Researcher: The surface this antibody Fv covers on SH3 domain-binding glutamic acid-rich-like protein is mostly helical, mixing charged and hydrophobic side chains.

The target is: MSTIRVYYTSVTGSREVKQRQSEVIKILDVNRMKYELIDVSVSENLLQEMREKAGNPTAIPPQIFNGEDYCGDSKMLYEATENEEVWKFLKMASIEKPAREEIAA

The starting antibody is: VH: EVQLVESGGGLVQPGRSLRLSCTASGFTDDIQVIDWVRQAPGKGLEWVAEINSKSPIEHTEYAESVKGRFTISRDDSKSIVYLQMNSLRTEDTALYYCTRGVYLVSPSSWNRYMDVWGKGTTVTVSS VL: DIQMTQSPSSVSASVGDRVTITCRASQSVKKRLNWYQQKPGKAPKLLIYKASTLQSGVPSRFSGSGSGTDFTLTISSLQPEDFASYFCQQARFNTSTFGGGTKVEME

The two are predicted to dock like this:
């Protein structure tokens, strides 16, 4: 199975970037998705890698991938969430997973 | 049994600060979502703040009425969520509940509600 | 912030009556609206989520309807245990908003 990867930055002065990154992680967590975080601040190579794989030389974090496939940015994930199409956005397999267990009292 | 217990309420003067704690116990999974909801005496419910996800990338949201004055945070090693309340005003007087937020999500469905509530802790802001 | 306007603020009713409570949002919340019941001295309890779906254990006399901005909670035949306050809550946005509440009291 391919792995969801989120390129993010731990070093930013932008409140907007921080909020966008936390929103991506929130959406993935509530959907019970497994993912890897790739911190582009630790290497110039990682930022370049993110931009090359996204096909956008000016892309900024966060950027979301499923394996080698580019899924989109935070705005696109938010729109997918609003349209209840998160699995389609993440390019997940068509086999539907069980609904999560109701939280016990 | 799952429980949320609030603490740290009290009587304070306007302009002062207070920190509320929400302690979780009895949960089989790590709690990802905690909300604070307050209820002024004889009044309705007012959502205050939410924290979702864990360190290092926590997501927080605030009601406009408290933004800039209140800060929600968590210490996952102790299963505690805090609400730091600064620059308190008389209109902040209320019973403060902590609640577990639930996101019920599937490929074709989306919902969010609050299913576990504590008994609340009272904050009174008065001269 | 999105505003939720709930009406009426209170209603006096008798056992057996049909009670209707409305909730209006300042912006569309689609069907992401919940209803809670709160009895005196107790924390709120979820009744209905996604506008019309009953939570497990909630009697069928409770029903919800609506989408977008206008929503209704109906109790088809009021029972003694239904005297309580009722709150709507929008669940569409990153923030959450409750309505002002409706108190259902014995006539």
């Amino acid at each position: 199975m391919s792995t969801i990867r989120v390129y993010y930055t731990s070093v930013t002065g932008s409140r907007e970037v921080k909020q966008r990154q936390s929103e991506v992680i929130k959406i993935l967590d509530v959907n019970r998705m497994k993912y890897e975080l790739i911190d582009v601040s630790v290497s110039e190579n990682l930022l370049q890698e993110m931009r090359e794989k996204a096909g956008n030389p000016t892309a900024i974090p966060p950027q979301i991938f499923n394996g080698e496939d580019y899924c989109g940015d935070s705005k696109m994930l938010y729109e997918a969430t609003e349209n209840e199409e998160v699995w389609k956005f993440l390019k997940m397999a068509s086999i539907e997973k069980p609904a999560r267990e109701e939280i016990a009292a | 049994e799952v429980q949320l217990v609030e603490s740290g309420g009290g009587l304070v003067q306007p302009g002062r600060s207070l920190r509320l704690s929400c302690t979780a116990s009895g949960f089989t999974d790590d709690i990802q979502v905690i909300d604070w909801v307050r209820q002024a005496p004889g009044k309705g419910l007012e959502w205050v703040a939410e924290i979702n996800s864990k360190s290092p990338i926590e997501h927080t949201e605030y009601a406009e009425s408290v933004k800039g004055r209140f800060t929600i945070s968590r210490d996952d090693s102790k299963s505690i969520v805090y609400l730091q309340m600064n620059s308190l005003r008389t209109e902040d007087t209320a019973l403060y509940y902590c609640t577990r937020g639930v996101y019920l999500v599937s490929p074709s469905s989306w919902n969010r509600y609050m299913d576990v509530w504590g008994k609340g802790t009272t904050v009174t802001v008065s001269s | 912030d999105i505003q939720m306007t709930q009406s009426p603020s209170s209603v006096s009713a008798s056992v057996g009556d049909r009670v209707t409570i409305t909730c209006r949002a300042s912006q569309s919340v689609k069907k992401r609206l919940n209803w809670y019941q709160q009895k005196p001295g107790k924390a709120p309890k979820l009744l209905i989520y996604k506008a019309s779906t009953l939570q497990s254990g909630v009697p069928s006399r409770f029903s919800g309807s609506g989408s977008g901005t206008d929503f209704t909670l109906t109790i088809s035949s009021l029972q003694p245990e239904d005297f309580a306050s009722y709150f709507c809550q929008q669940a569409r946005f990153n923030t959450s908003t409750f309505g002002g509440g409706t108190k259902v009291e014995m006539e």

Modeller: The structures and binding effects are all computed, not measured, and may be mistaken. Antibody residues carry VH or VL, and bare residue names belong to the target. Numbering runs sequentially along each chain, and each mutant is compared with the template, the best design so far.

Researcher: VL N94 in CDR-L3 hydrogen-bonds to E23. Is VL N94→E beneficial, detrimental or neutral?

Modeller: Neutral, as predicted, so the template stays. The glutamate forms a salt bridge with K26 but sits near the like-charged E23, and the effects may cancel.

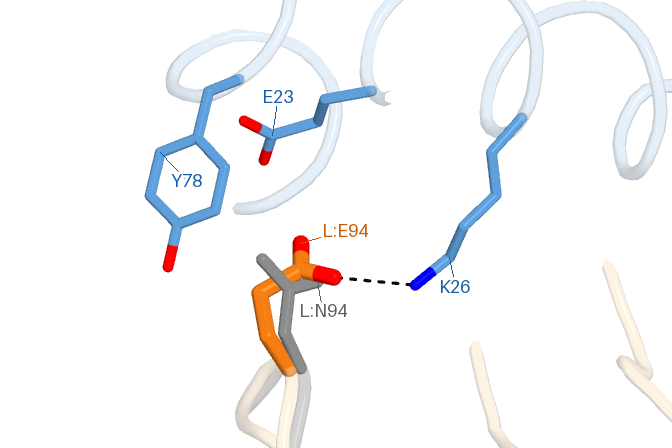
VL N94→E beside E23, K26 and Y78, with the old side chain gray, the new one orange and target residues blue. Throughout, dashed lines are the polar contacts of just the one model drawn; a bond that most other predictions lack is treated as absent in the text.

Researcher: VH H59 in CDR-H2 hydrogen-bonds to S22 and the E23 backbone and lies against K26, while VH S109 in CDR-H3 grazes E84. Is binding worse with VH H59→N plus VH S109→N?

Modeller: Yes, it is predicted to be far worse. The mutant cannot be placed reliably, so its contacts are unknown and neither swap can be singled out.

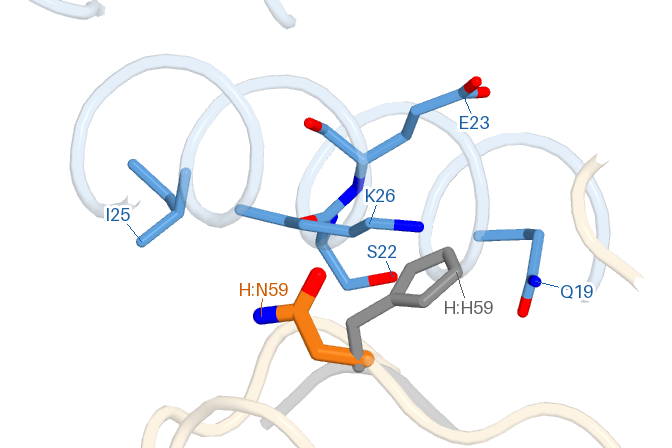
VH H59→N laid onto the earlier pose, near Q19, S22, E23 and K26.

Researcher: VH K54 in CDR-H2 lacks a lasting contact, while VH Y103 in CDR-H3 hydrogen-bonds to K26 and rests on K26 and V30. What happens with VH K54→S plus VH Y103→W?

Modeller: Predicted binding goes up, making this the template. The serine also lacks a lasting contact, and the tryptophan keeps the packing but loses the hydrogen bond. The pose shifts, bringing VH H59 to Q19 and bonding VH S109 to E84, but which swap helps is unclear.

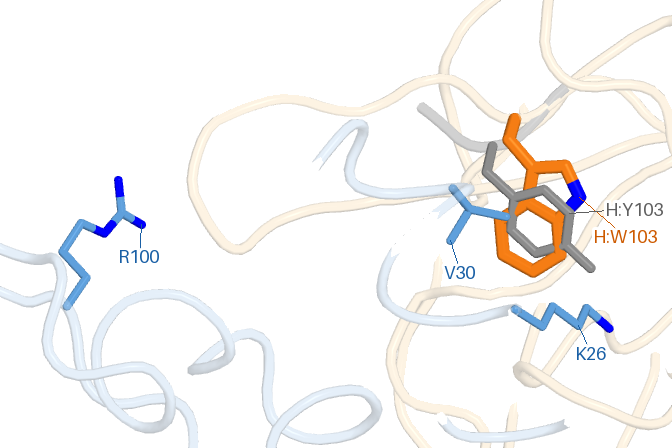
VH Y103→W beside target K26, V30 and R100.

Researcher: VL F93 in CDR-L3 nestles among K26, I27, V30, Y78 and T81, its backbone bonded to E82. What is expected of VL F93→Q?

Modeller: Binding is likely impaired relative to the template. The glutamine holds no stable contact and the pose shifts. A polar amide probably suits this largely hydrophobic patch poorly.

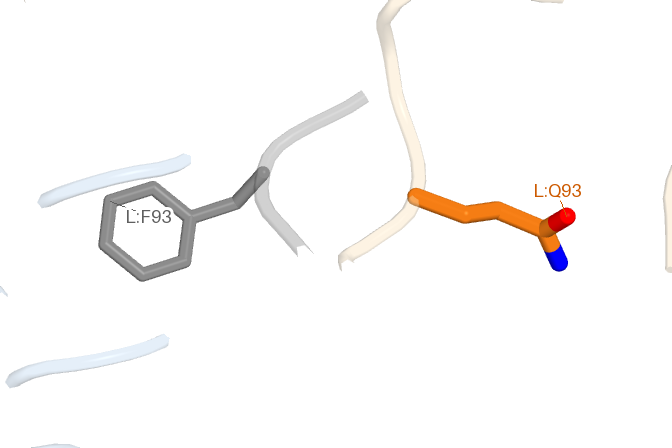
VL F93→Q, with the old binder laid onto the new pose and no target residue near enough to draw.

Researcher: What is your verdict on VL F93→I, at that same patch?

Modeller: Favourable; predicted binding rises, and this becomes the template. Isoleucine contacts I27, Y78, T81 and E82, with backbone hydrogen bonds to K26 and E82. A compact, branched hydrophobe may fit better than the ring.

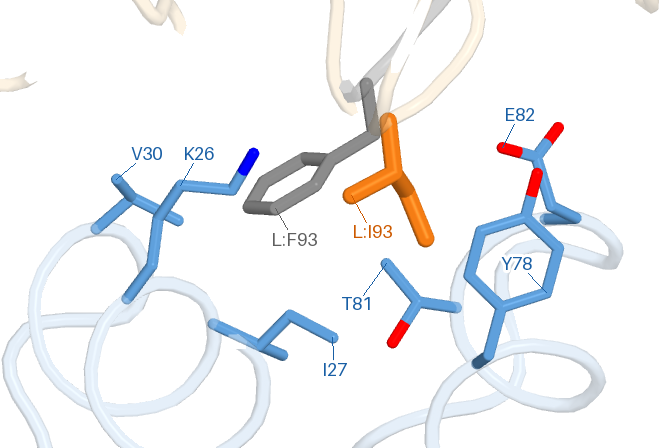
VL F93→I among K26, I27, V30, Y78, T81 and E82.

Researcher: VH V105 in CDR-H3 touches N31, and VL R92 in CDR-L3 forms a salt bridge with E82. How would you label VH V105→T plus VL R92→T?

Modeller: Neutral in the prediction. VH T105 hydrogen-bonds to the V30 backbone, while VL T92 only brushes Y78 and E82. A new salt bridge from VH D29 to target R32 may offset the lost one.

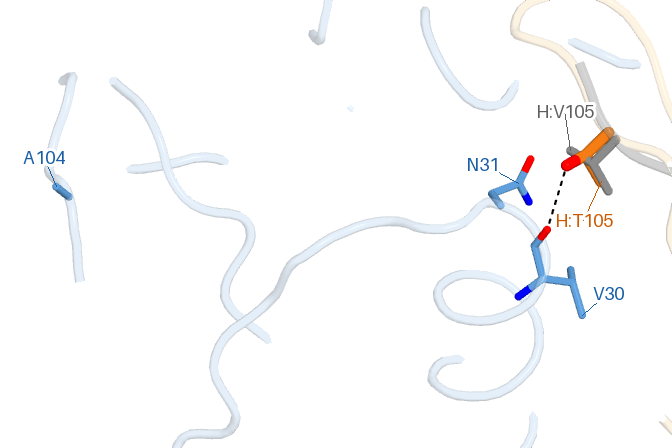
VH V105→T in the double mutant, beside V30, N31 and A104.

Researcher: Is binding worse if VH V105→T alone replaces that valine against N31?

Modeller: No, it is predicted to be about the same. Threonine keeps the contact and bonds to the V30 backbone, perhaps just repaying the cost of taking its hydroxyl out of water.

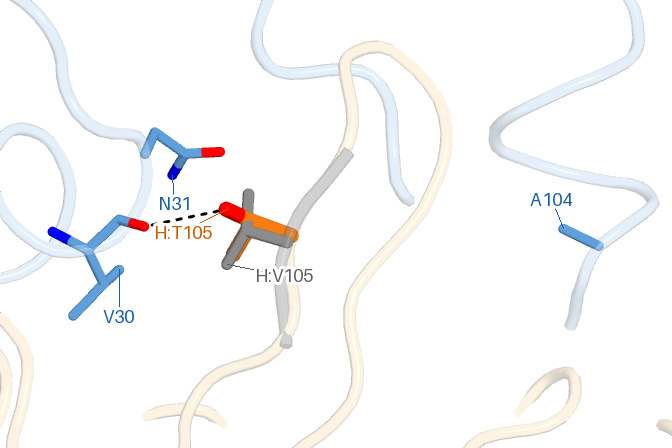
VH V105→T alone, beside V30, N31 and A104.

Researcher: VH N52 in CDR-H2 now has no consistent contact, and VH W103 rests on V30. What happens with VH N52→L plus VH W103→Y?

Modeller: Modelled binding goes up, and both swaps enter the template. Leucine lies against K26. The restored tyrosine touches K26 and V30, hydrogen-bonds to K26 and pairs backbones with A105. Together they plausibly suit both parts of the lysine, its hydrocarbon stem and its polar tip.

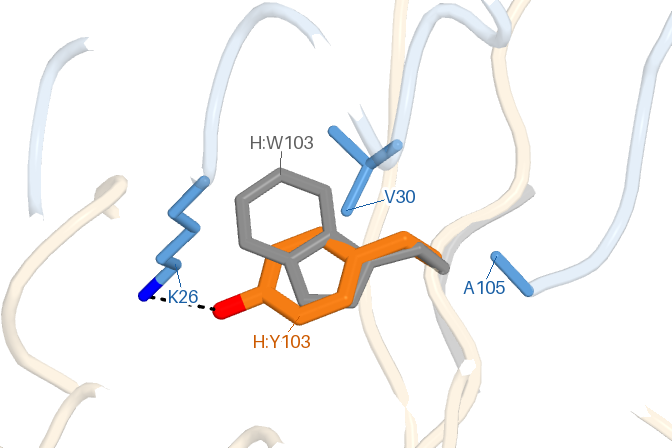
VH W103→Y beside K26, V30 and A105.

Researcher: VH L52 touches K26, and VH I57, also in CDR-H2, covers S22, I25 and K26. What do you expect from VH L52→V plus VH I57→Q?

Modeller: Binding is expected to be comparable to the template's. Valine scarcely reaches K26 and V30, and glutamine keeps only I25. New links from VH H59 to target D29 and from VH E61 to K26 may compensate.

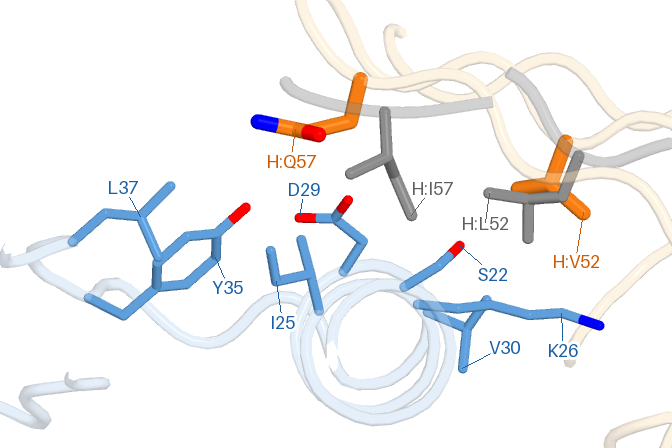
VH L52→V and VH I57→Q near target S22, I25, K26, D29 and V30.

Researcher: VH S108 and VH S109 in CDR-H3 both skim E84. What is the verdict on VH S108→H plus VH S109→A?

Modeller: Neutral; computed binding is flat. Both still skim E84, and the histidine also brushes S94, so they probably lie too far out to contribute much.

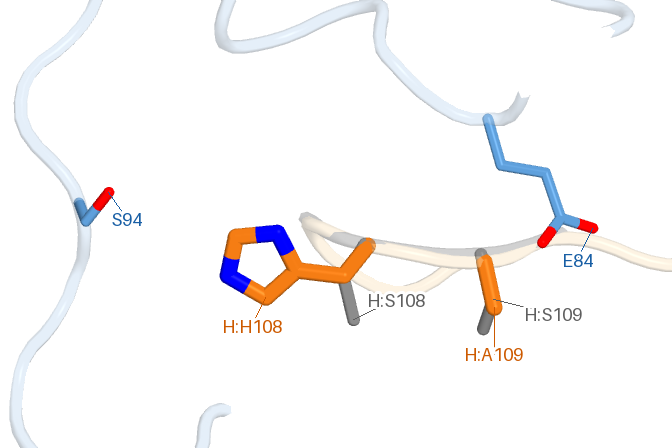
VH S108→H and VH S109→A near E84 and S94.

Researcher: Which label fits VH S109→Y, at that glancing contact with E84?

Modeller: Neutral, by prediction. Even this large ring hardly meets E84, suggesting there is little here to grip.

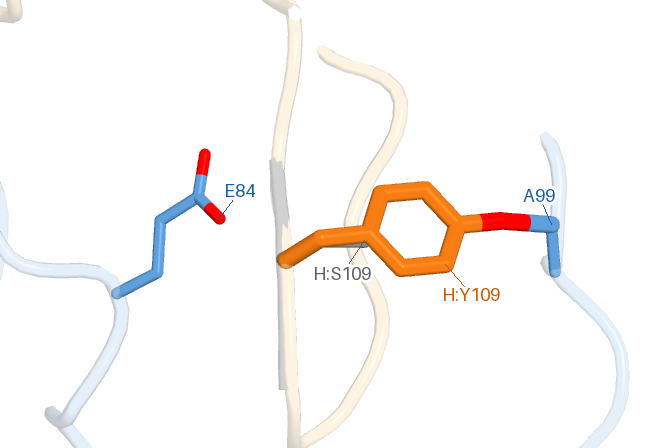
VH S109→Y near E84 and A99.

Researcher: VH L52 lies against K26, and VH W110 in CDR-H3 sits on T81 and bonds to its backbone. Is binding worse after VH L52→E plus VH W110→S?

Modeller: Yes, far worse in the prediction. Glutamate still touches K26 but approaches the target's acidic D29, while serine gives up T81 and makes a backbone bond to E84. Repulsion and lost packing could both contribute.

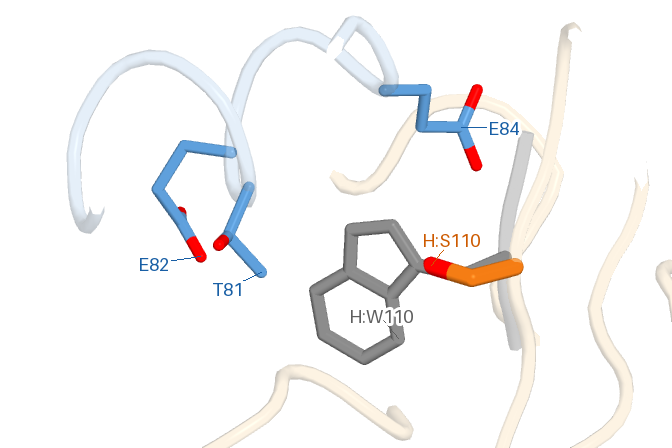
VH W110→S beside T81, E82 and E84.

Researcher: VH H59 contacts Q19, S22, E23 and K26, while VL K30 in CDR-L1 touches N83 and E84. What happens with VH H59→D plus VL K30→R?

Modeller: Predicted binding goes down. Arginine keeps the lysine's contacts. Aspartate retains K26 and the S22 hydrogen bond but loses Q19 and E23, and neighbouring framework bonds to Q19 disappear. That points toward the aspartate, though it is not tested alone.

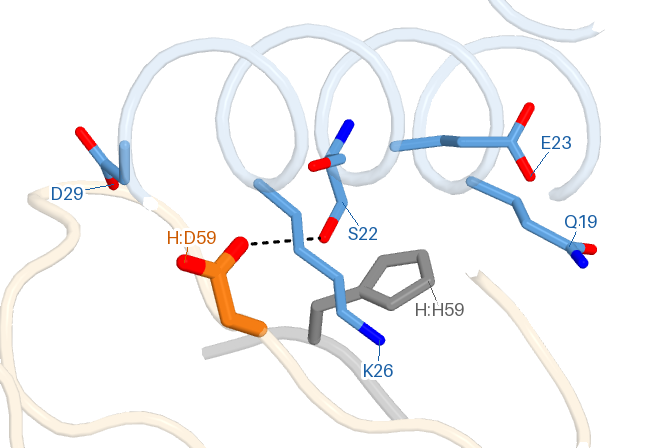
VH H59→D among target Q19, S22, E23, K26 and D29.

Researcher: VH P107 in CDR-H3 leans on W87. What is the expected outcome of VH P107→F?

Modeller: Likely comparable to the template. Phenylalanine also leans on W87, so its extra bulk seems to add little.

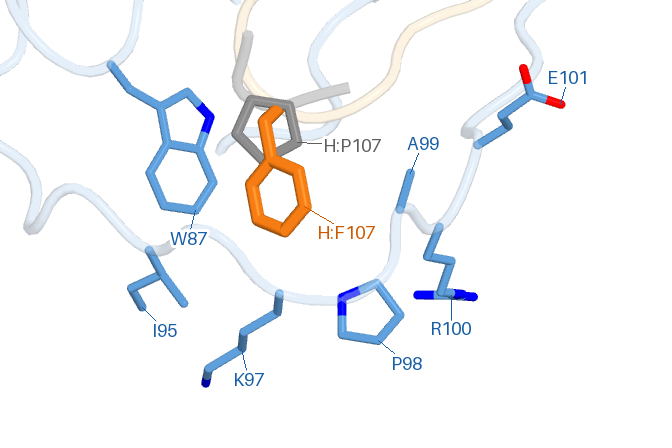
VH P107→F near W87, I95, K97 and P98.

Researcher: In CDR-H1, VH D29 forms a salt bridge with target R32, and VH I31 touches target D29 and A105. What verdict goes to VH D29→L plus VH I31→K?

Modeller: Unfavourable; modelled binding falls. Leucine finds no lasting partner, lysine only grazes A105, and the pose shifts. Losing the charge pair, the packing or both may be responsible.

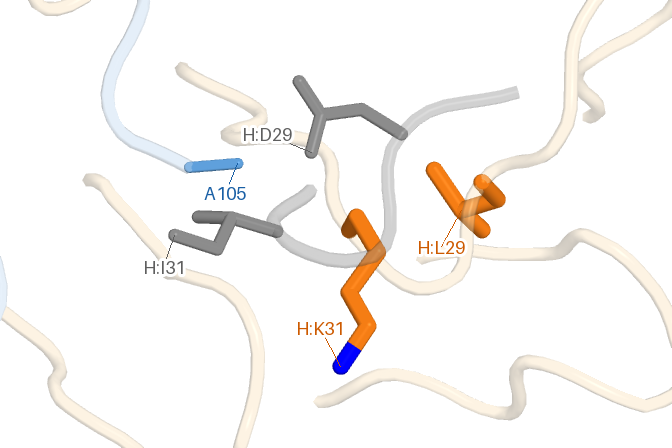
VH D29→L and VH I31→K with A105, the old binder laid onto the new pose.

Researcher: VH I57 covers S22, I25 and K26. Is VH I57→L beneficial, detrimental or neutral?

Modeller: Predicted neutral. Leucine covers the same residues, probably because it is so similar in size and hydrophobicity.

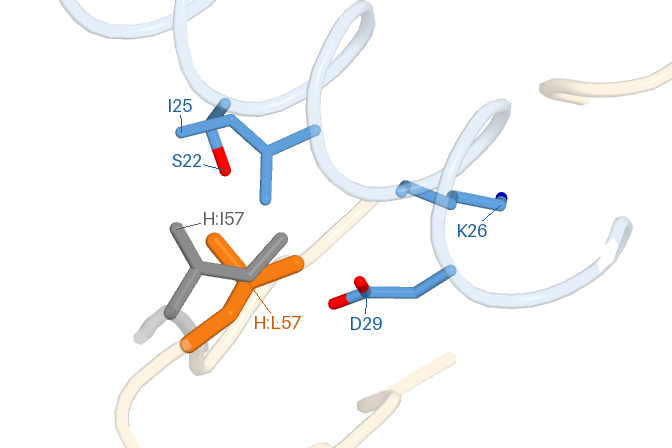
VH I57→L beside target S22, I25, K26 and D29.

Researcher: VH V105 touches V30 and N31 and pairs backbones with I103. Is binding worse with VH V105→L?

Modeller: No, it is computed to be about the same. Leucine contacts target N31, R32 and P98, and the backbone pairing moves to E102, apparently an even trade.

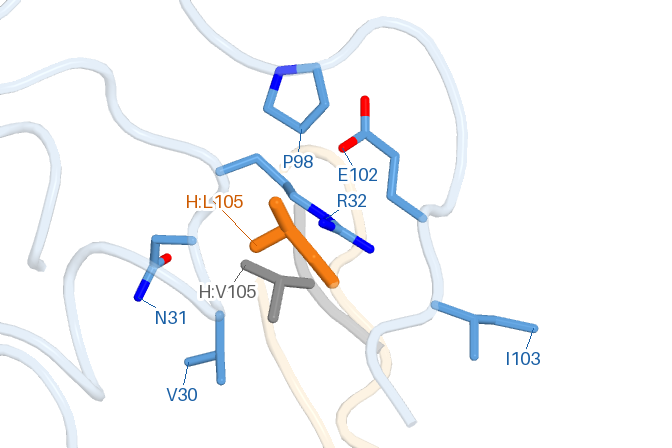
VH V105→L among target V30, N31, R32, P98, E102 and I103.

Researcher: Which design is best overall?

Modeller: The template carrying VH N52→L, VH K54→S and VL F93→I, with VH Y103 restored. It is predicted to bind far better than the start, with a confidently modelled interface.

Its sequence is: VH: EVQLVESGGGLVQPGRSLRLSCTASGFTDDIQVIDWVRQAPGKGLEWVAEILSSSPIEHTEYAESVKGRFTISRDDSKSIVYLQMNSLRTEDTALYYCTRGVYLVSPSSWNRYMDVWGKGTTVTVSS VL: DIQMTQSPSSVSASVGDRVTITCRASQSVKKRLNWYQQKPGKAPKLLIYKASTLQSGVPSRFSGSGSGTDFTLTISSLQPEDFASYFCQQARINTSTFGGGTKVEME

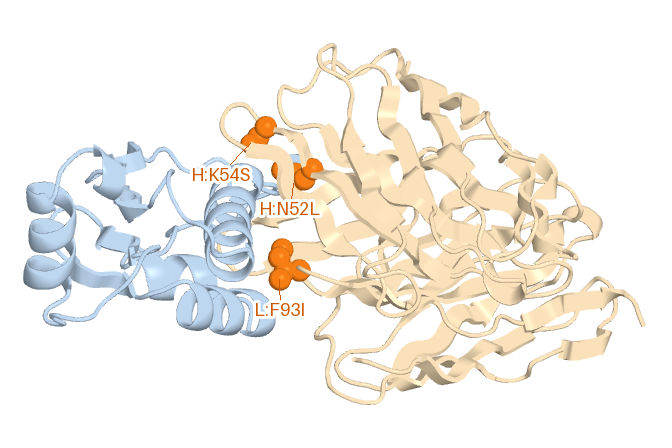
The final complex, with the target pale blue, the binder pale orange and side chains that differ from the start as orange spheres.

Researcher: What does this target want from a binder?

Modeller: The predictions favour surrounding K26 with hydrophobic packing from VH L52 and VH I57, a hydrogen bond from VH Y103 and a salt bridge from VH E50. They favour a branched hydrophobe at VL 93 against I27, Y78 and T81, and keeping the rings of VH H59 by S22 and VH W110 on T81. Complementary charges flank these contacts: VH D29 and VH D30 meet target R32, while VL R32 and VL R92 meet E82. CDR-H3 also pairs its backbone with the target's terminal strand.

VH 57, 105 and 107 to 109 tolerate the swaps tried, without predicted gain. The clearest thing to avoid is a polar side chain like glutamine at VL 93. Less certainly, since the evidence comes from paired swaps, the predictions disfavour asparagine or aspartate at VH 59, an acid at VH 52, a small residue at VH 110, and giving up the CDR-H1 salt bridge and packing.